Side-chain changes in a nanobody designed against a phosphohistidine phosphatase

The target is the phosphohistidine phosphatase of Candidatus Venteria ishoeyi: MKTLILLRHAKSSWDHPGLSDFERPLNARGLKNAPKMGRRLAQRQLPIEQIISSPAKRALTTANIVAEQLQYPLSDIQQDAQIYEASVGDLMAVVQKFDDQLSCIMLVGHNPGLTSLSYYLTAYQVNNMPTCSLFCAEFDSERWENIHPASGQMTFFDYPKKIA

The starting nanobody, numbered sequentially along its chain, is: EVQLVESGGGLVQPGGSLRLSCTASGMTSSDFIMGWYRQAPGNQRELAATIYDNGFTNYADSVKGRFTISRDKNTVYLQMNSLKPEDTAVYYCHLFTWGRYEPPEHYWGQGTQVTVSS

Modelled complex:
């Protein structure tokens, strides 16, 4: 059994014209929502063994804030540049090279790649992954490299504005 | 604009066969998934078969071994053999598209009726 949690980075700011896209920080709404969603994820008590993030500031900042809520050591967060502005193919390559000794991994990344990947892996239609949303899929596989299209079962989809 | 044109439905006796086809046009990318969903009266629309961009196929358990999905460029086919009354439904062509910087989109055909009846 493999569990993949997809986290879209929290809302970022467009108020810093001198910064590159890579360096854009979270905005106030993003800083409010990231710990909220981190607490909701912590309440699920999932045995998250690895957090891997796009190195873009908005994604890595989101990963750090959520990791704090999970009591996950910030120094254990891995970065993979292939996640930044990734297509479905790039994201599949990242997922399929994960360590098979790890069974529950969270990937922090960007749209539209994450929304596309959620359907690609599970055939479960969510229309859009909002900023700071969580999409969790389980796969009946012993190997990450054997994860393929439609092989996953969506177990939950959560986002800041979700009431129920 | 994306368009889906379905054909091949009809009335058939139990044990018979039908072949559905659907041609997609207006996509800006060759990277897309095509498939067939079906909806019987009073039920929700459910997956019947999907064919992925890498040739991988996925079938509902209820149709495995009887239905075969295939694709030739922008045209998807569903060969339906050993048809049963419970296969009676409206069959919808489905197209899922994505891009590196573009949101994913789902497109649906107008539906074609398949009726399996004595």
């Amino acid at each position: 059994m493999k569990t993949l949690i997809l986290l879209r980075h929290a809302k970022s700011s467009w108020d810093h014209p001198g910064l590159s896209d890579f360096e854009r920080p979270l905005n106030a709404r993003g800083l409010k929502n990231a710990p909220k969603m981190g607490r909701r994820l912590a309440q699920r008590q999932l045995p998250i063994e690895q957090i891997i993030s796009s190195p873009a500031k908005r994604a890595l900042t989101t990963a750090n804030i959520v990791a704090e809520q999970l009591q996950y050591p910030l120094s254990d967060i891995q970065q993979d540049a292939q996640i930044y502005e990734a297509s479905v193919g790039d994201l599949m390559a990242v997922v399929q090279k994960f360590d098979d000794q790890l069974s529950c991994i969270m990937l922090v990344g960007h749209n539209p790649g994450l929304t596309s990947l959620s359907y690609y892996l599970t055939a479960y239609q969510v229309n859009n992954m909002p900023t700071c949303s969580l999409f969790c899929a389980e796969f009946d596989s012993e190997r990450w490299e054997n994860i393929h299209p439609a092989s996953g079962q969506m177990t939950f989809f959560d986002y800041p504005k979700k009431i129920a | 604009e994306v368009q889906l044109v379905e054909s091949g439905g009809g009335l058939v006796q139990p044990g018979g066969s039908l072949r559905l086809s659907c041609t997609a046009s207006g996509m800006t990318s060759s990277d897309f998934i095509m498939g067939w969903y079906r909806q019987a009266p009073g039920n929700q629309r459910e997956l019947a078969a999907t064919i992925y961009d890498n040739g991988f196929t996925n079938y509902a358990d209820s149709v495995k071994g009887r239905f075969t999905i295939s694709r030739d460029k922008n045209t998807v086919y569903l060969q339906m053999n050993s048809l049963k009354p419970e296969d009676t439904a409206v069959y919808y062509c489905h197209l899922f598209t994505w891009g590196r910087y573009e949101p994913p989109e789902h497109y649906w055909g107008q539906g074609t009726q398949v009726t399996v009846s004595s």

All structures and binding outcomes here are predicted, and none has been measured.

The first trial changes the binder's Tyr101 to Asp, replacing a CDR3 ring that rests against the target's Glu85. After this mutation, the binder is predicted to bind far more loosely. No reliable binding arrangement emerges. The loss of the ring's broad surface is a plausible cause, perhaps aggravated by placing one carboxylate beside another. The starting design remains the current lead.

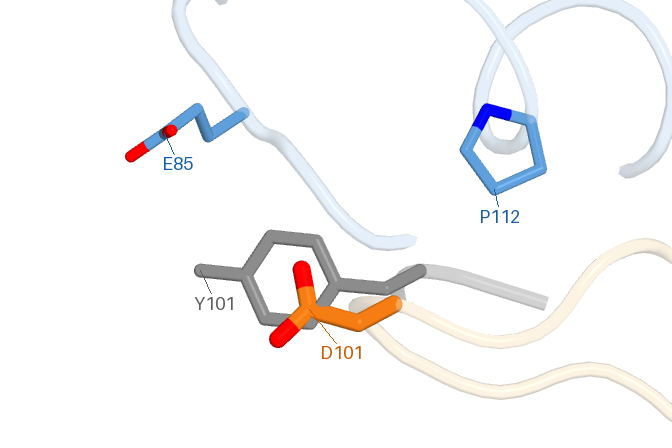
Tyr101 to Asp near Glu85 and Pro112, with the old side chain gray, the new one orange and target residues blue. Throughout, dashed lines are the polar contacts of just the one model drawn; only those that persist from model to model count as bonds in the text.

The second trial combines Tyr52 to Met and Asn54 to Ile in CDR2 with Arg100 to Met in CDR3. Tyr52 lies against the target's Tyr120, Pro149 and Ala150, while Asn54 only grazes Tyr120 and Pro149. Arg100 forms a salt bridge with Asp90, hydrogen bonds to the Glu85 backbone and touches Ser87. These mutations are predicted to compromise affinity severely, leave the binder's placement uncertain, and are dropped. Methionine can supply neither arginine's polar bonds nor tyrosine's flat face, though the individual effects cannot be separated.

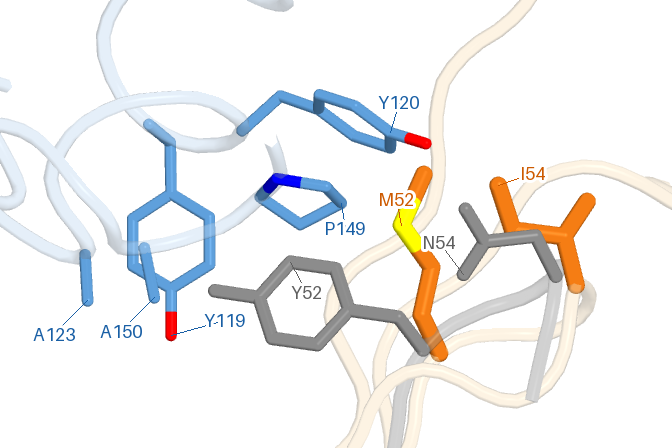
Tyr52 to Met and Asn54 to Ile, overlaid on the earlier pose near the target's Tyr120, Pro149 and Ala150.

The third trial changes Phe96 to Arg and Glu102 to Tyr, both in CDR3. Phe96 sits against the target's Tyr119, and Glu102 brushes Pro112. The pair leaves the nanobody a much weaker binder in the prediction, without a dependable pose, and is set aside. Trading an aromatic contact for a charged group may be the greater cost, but neither mutation is tested alone.

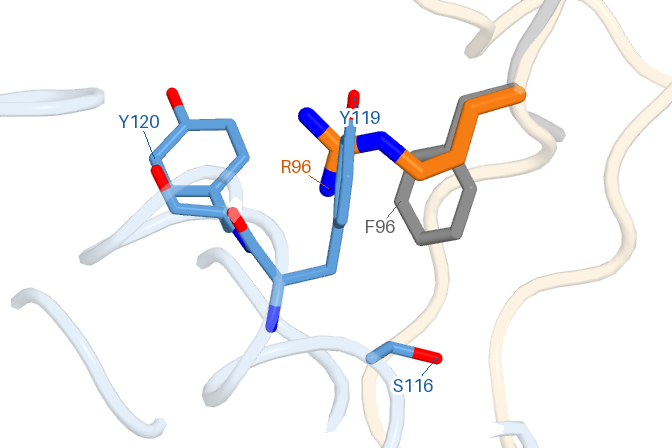
Phe96 to Arg, overlaid on the earlier pose beside the target's Ser116, Tyr119 and Tyr120.

The fourth trial changes Pro104 to Lys, at a CDR3 position that nestles against the target's helical residues Pro112, Thr115 and Ser116. With lysine, the binder is predicted to bind more loosely. It adopts a different pose, in which Lys104 touches Ser116 and Tyr119. Proline's compact ring probably both fits this surface and restrains the loop, and it is retained.

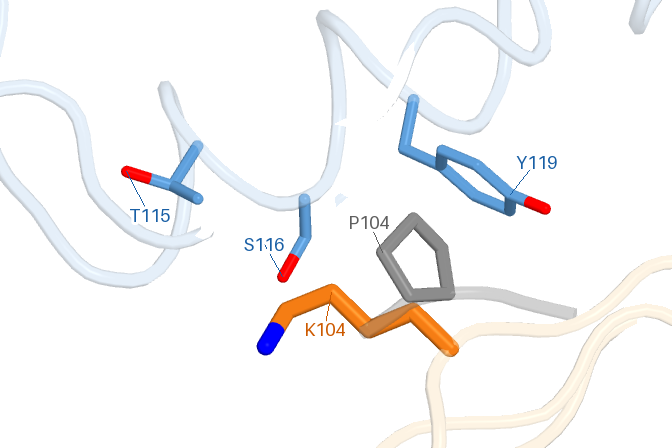
Pro104 to Lys near the target's Thr115, Ser116 and Tyr119, with the old binder overlaid on the new pose.

The fifth trial alters CDR2 with Tyr52 to Ser, Asn54 to Pro and Phe56 to Asp. Tyr52 covers the target's Tyr120, Pro149 and Ala150, Asn54 sits at the fringe of that patch, and Phe56 leans on His148 and Pro149. The mutations are expected to reduce affinity sharply, and the current lead stands. No convincing complex forms, perhaps because small polar groups cannot cover this largely nonpolar patch, although the new proline could also distort the loop.

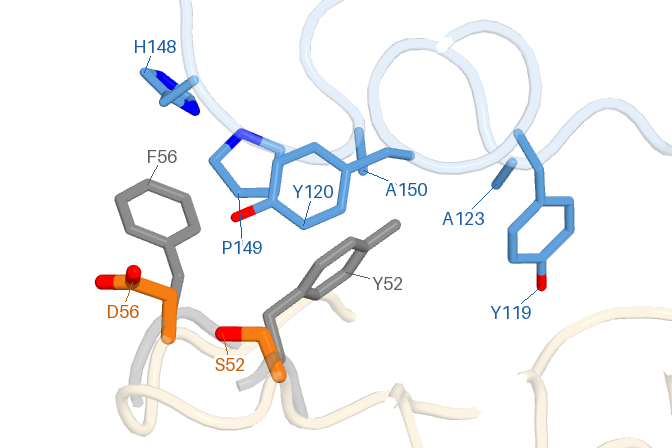
Tyr52 to Ser and Phe56 to Asp, overlaid on the earlier pose near the target's Tyr120, His148, Pro149 and Ala150.

The sixth trial changes Pro103 to Tyr, where the CDR3 proline makes only glancing contact with the target's Pro112. This leaves the nanobody about as good a binder in the prediction. Tyr103 lies against Asn111 and Pro112, so there seems to be room for a ring, but the added contact brings no evident benefit and is not carried forward.

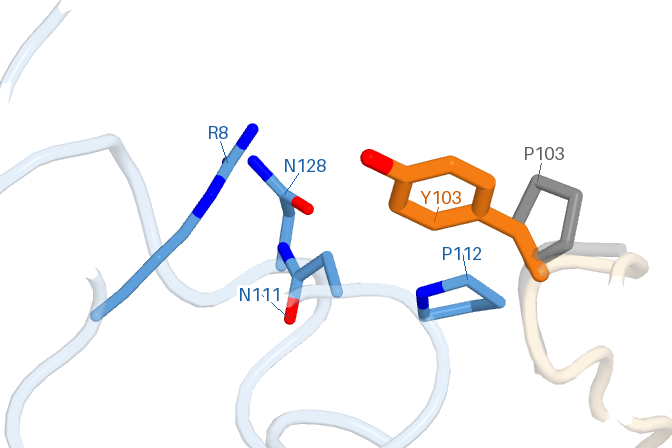
Pro103 to Tyr beside the target's Asn111 and Pro112.

The seventh trial changes Pro104 to Val, returning to the residue that meets the target's Pro112, Thr115 and Ser116. After this mutation, the binder is expected to bind far more loosely, and its position is unresolved. Valine is nonpolar and close to proline in size, so together with the lysine result this suggests that proline's ring shape or backbone restraint is what matters. Pro104 stays.

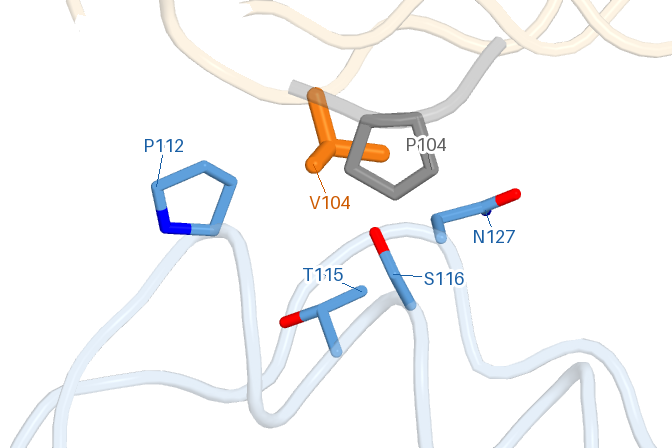
Pro104 to Val near the target's Pro112, Thr115 and Ser116.

The eighth trial combines Asp53 to Tyr and Asn58 to Arg in CDR2 with Tyr101 to Asn in CDR3. Asp53 hydrogen bonds to the target's Tyr120, Asn58 touches Ala150, and Tyr101 rests on Glu85. The mutations are predicted to weaken affinity greatly, yield no trustworthy pose, and are discarded. Losing the Tyr101 ring again could be enough, but disturbing the hydrogen bond or adding bulk beside Ala150 may contribute.

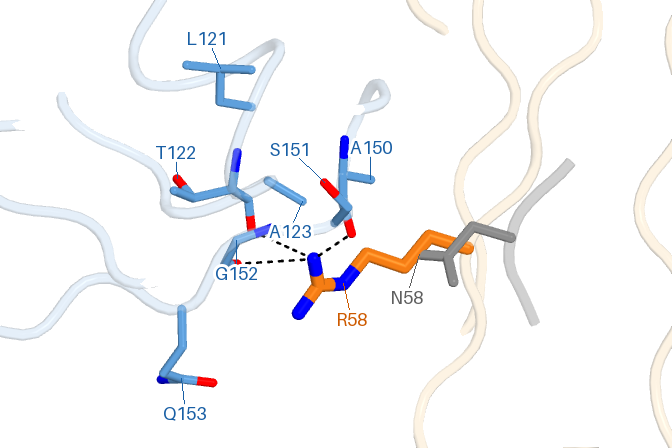
Asn58 to Arg near the target's Thr122, Ala123, Ala150 and Ser151.

The ninth trial pairs Asn54 to Arg in CDR2 with His106 to Phe in CDR3. Asn54 skims the target's Tyr120 and Pro149, and His106 lies against Tyr119 and Gln125. The pair makes the nanobody a stronger predicted binder, and this variant becomes the current lead. Phe106 keeps histidine's partners, while Arg54 has no consistent target contact. Elsewhere on the binder, Asp53 now presses against Tyr120, and His94 exchanges its packing on Tyr119 for a hydrogen bond. A less polar ring may suit Tyr119, but this trial cannot apportion the gain.

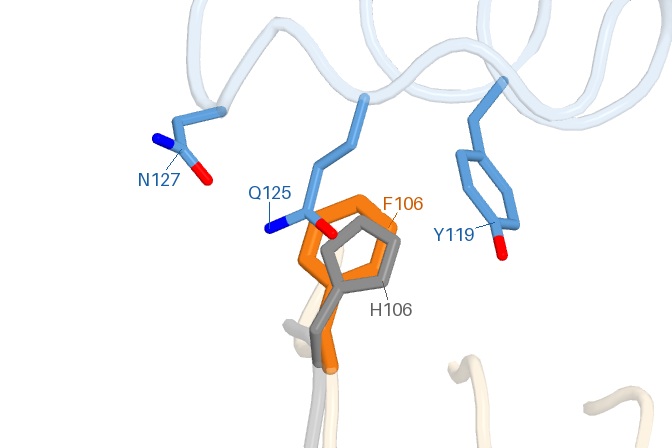
His106 to Phe beside the target's Tyr119, Gln125 and Asn127.

The tenth trial rewrites CDR3 with Tyr101 to Gly, Pro103 to Arg and Pro104 to Lys. In the current lead, these residues respectively touch the target's Glu85, graze Pro112, and sit against Thr115 and Ser116. After these mutations, the binder is predicted to bind far more loosely, so none is kept. No clear pose emerges. Removing two prolines and adding a glycine probably loosens the loop, besides sacrificing the Tyr101 ring.

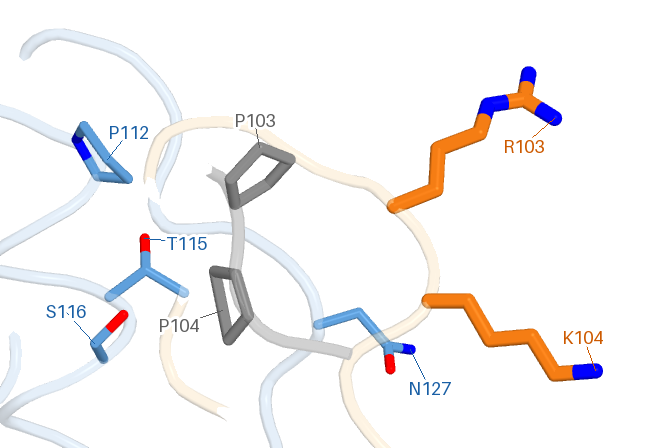
Pro104 to Lys and Pro103 to Arg, overlaid on the earlier pose near the target's Pro112, Thr115 and Ser116.

The eleventh trial changes Arg54 to Asn, restoring the original CDR2 residue at a position with no lasting hold on the target. The mutation heavily compromises predicted affinity and leaves no credible pose, so Arg54 stays. Phe106 alone therefore does not account for the earlier gain. The contacts do not explain why arginine matters, though an effect on loop shape or overall charge is possible.

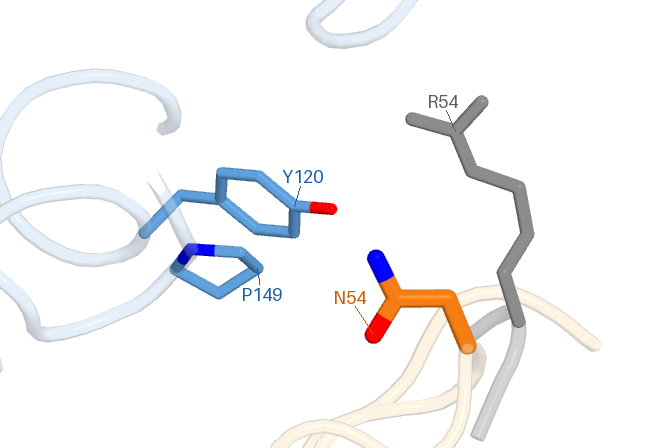
Arg54 to Asn near the target's Tyr120 and Pro149.

The twelfth trial changes Gly99 to Ser, at a CDR3 position that scarcely reaches the target's Pro112. This leaves the nanobody a stronger binder in the prediction, and the variant becomes the current lead. Ser99 is just as marginal a contact, but the binder's Phe96 now also meets Tyr120. Serine allows fewer backbone conformations than glycine and may help settle the loop against the target.

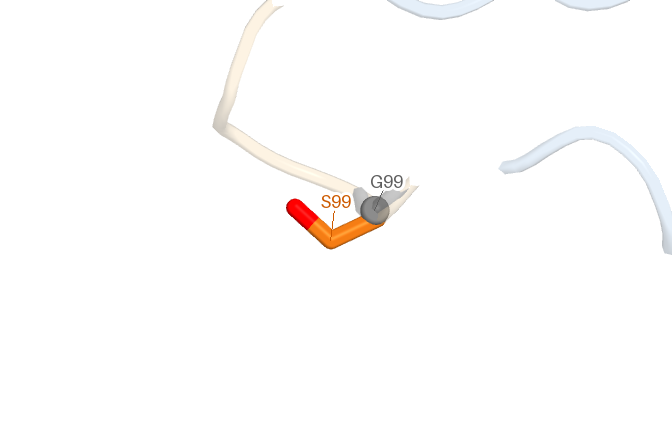
Gly99 to Ser, with no target residue close enough to be drawn.

The thirteenth trial changes Arg100 to Tyr, replacing the CDR3 residue that pairs with the target's Asp90, bonds to the Glu85 backbone and touches Ser87. With tyrosine, the binder is expected to bind far more loosely and cannot be placed reliably. Like methionine earlier, tyrosine lacks the positive charge and multiple hydrogen bond donors that this acidic site appears to need. Arg100 is retained.

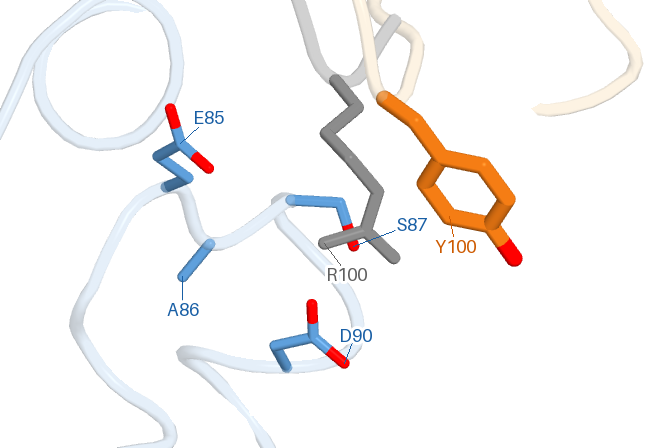
Arg100 to Tyr, overlaid on the earlier pose near the target's Glu85, Ser87 and Asp90.

The fourteenth trial combines Thr57 to Ile and Asn58 to Val in CDR2 with Phe106 to Tyr in CDR3. Thr57 has no regular target partner, Asn58 touches the target's Ala150, and Phe106 lies against Tyr119 and Gln125. The mutations boost predicted affinity, and all three enter the current lead. Ile57 still makes no persistent contact, Val58 lightly brushes Pro149 and Ala150, and Tyr106 keeps the same partners. Valine may suit its nonpolar neighbors and the hydroxyl may suit Gln125, but the contacts do not reveal the source of the gain.

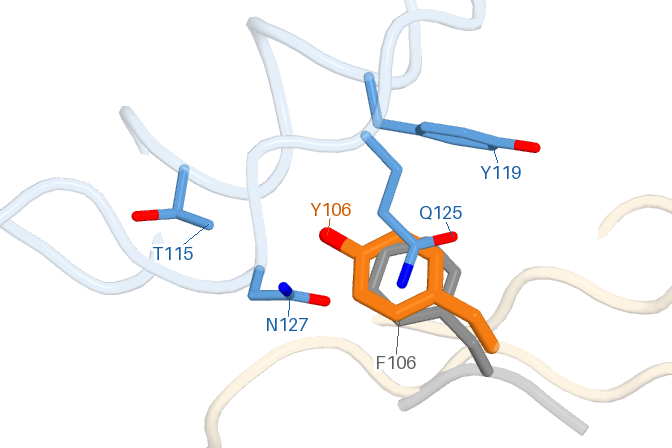
Phe106 to Tyr beside the target's Tyr119, Gln125 and Asn127.

The fifteenth trial pairs Tyr52 to Phe in CDR2 with Tyr106 to Ile in CDR3. Tyr52 rests on the target's Tyr120, Pro149 and Ala150, and Tyr106 on Tyr119 and Gln125. The pair leaves the nanobody a much weaker predicted binder and is not adopted. Phe52 preserves its contacts, whereas Ile106 reaches only Gln125, and the binder's Tyr101 loses Glu85. This points toward the missing ring at position 106, although a role for the Tyr52 hydroxyl is not excluded.

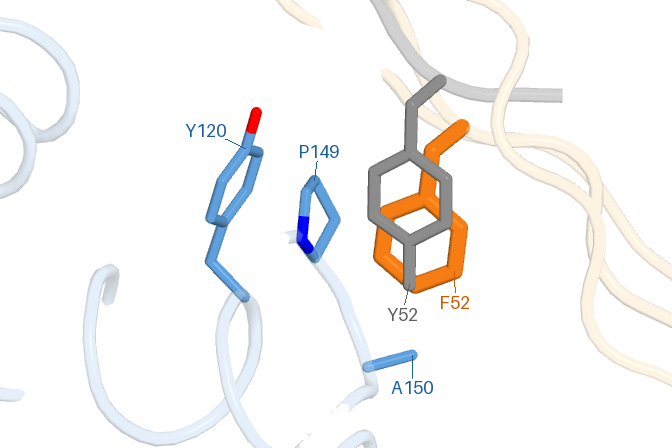
Tyr52 to Phe beside the target's Tyr120, Pro149 and Ala150.

The best design overall is that of the fourteenth trial, carrying Asn54 to Arg, Thr57 to Ile, Asn58 to Val, Gly99 to Ser and His106 to Tyr. It is predicted to bind far better than the starting nanobody, with a confidently modelled interface, and its sequence is: EVQLVESGGGLVQPGGSLRLSCTASGMTSSDFIMGWYRQAPGNQRELAATIYDRGFIVYADSVKGRFTISRDKNTVYLQMNSLKPEDTAVYYCHLFTWSRYEPPEYYWGQGTQVTVSS

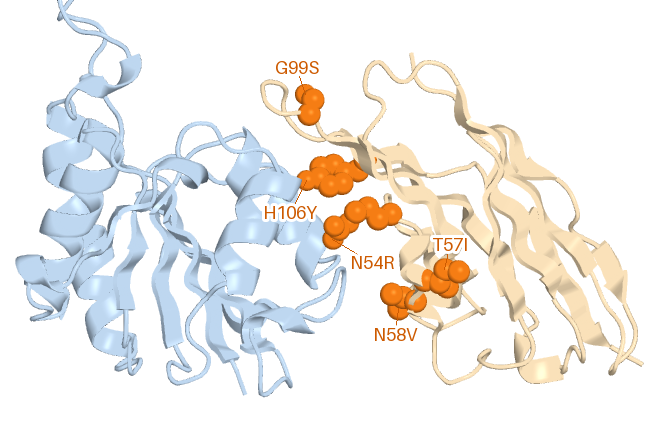
The final complex, with the target pale blue, the binder pale orange and side chains that differ from the start as orange spheres.

The predictions favor a binder that surrounds the target's Tyr119 and Tyr120 with rings and hydrogen bonding partners. The binder's Phe96 meets both, Tyr106 and His94 engage Tyr119, and Tyr52, Asp53 and Trp98 engage Tyr120, though His94 and Trp98 are never varied. Tyr52 and Phe56 also cover the target's loop around Pro149. At the acidic patch, the predictions favor arginine at binder position 100 for Asp90 and tyrosine at 101 against Glu85, while the helix bearing Thr115 and Ser116 appears best met by proline at 104. Arg54 and Ser99 are also favored despite little or no direct contact. The changes to avoid, on these predictions, are removing the charge at 100, replacing Pro104, and exchanging interface aromatic rings for small, aliphatic or charged side chains.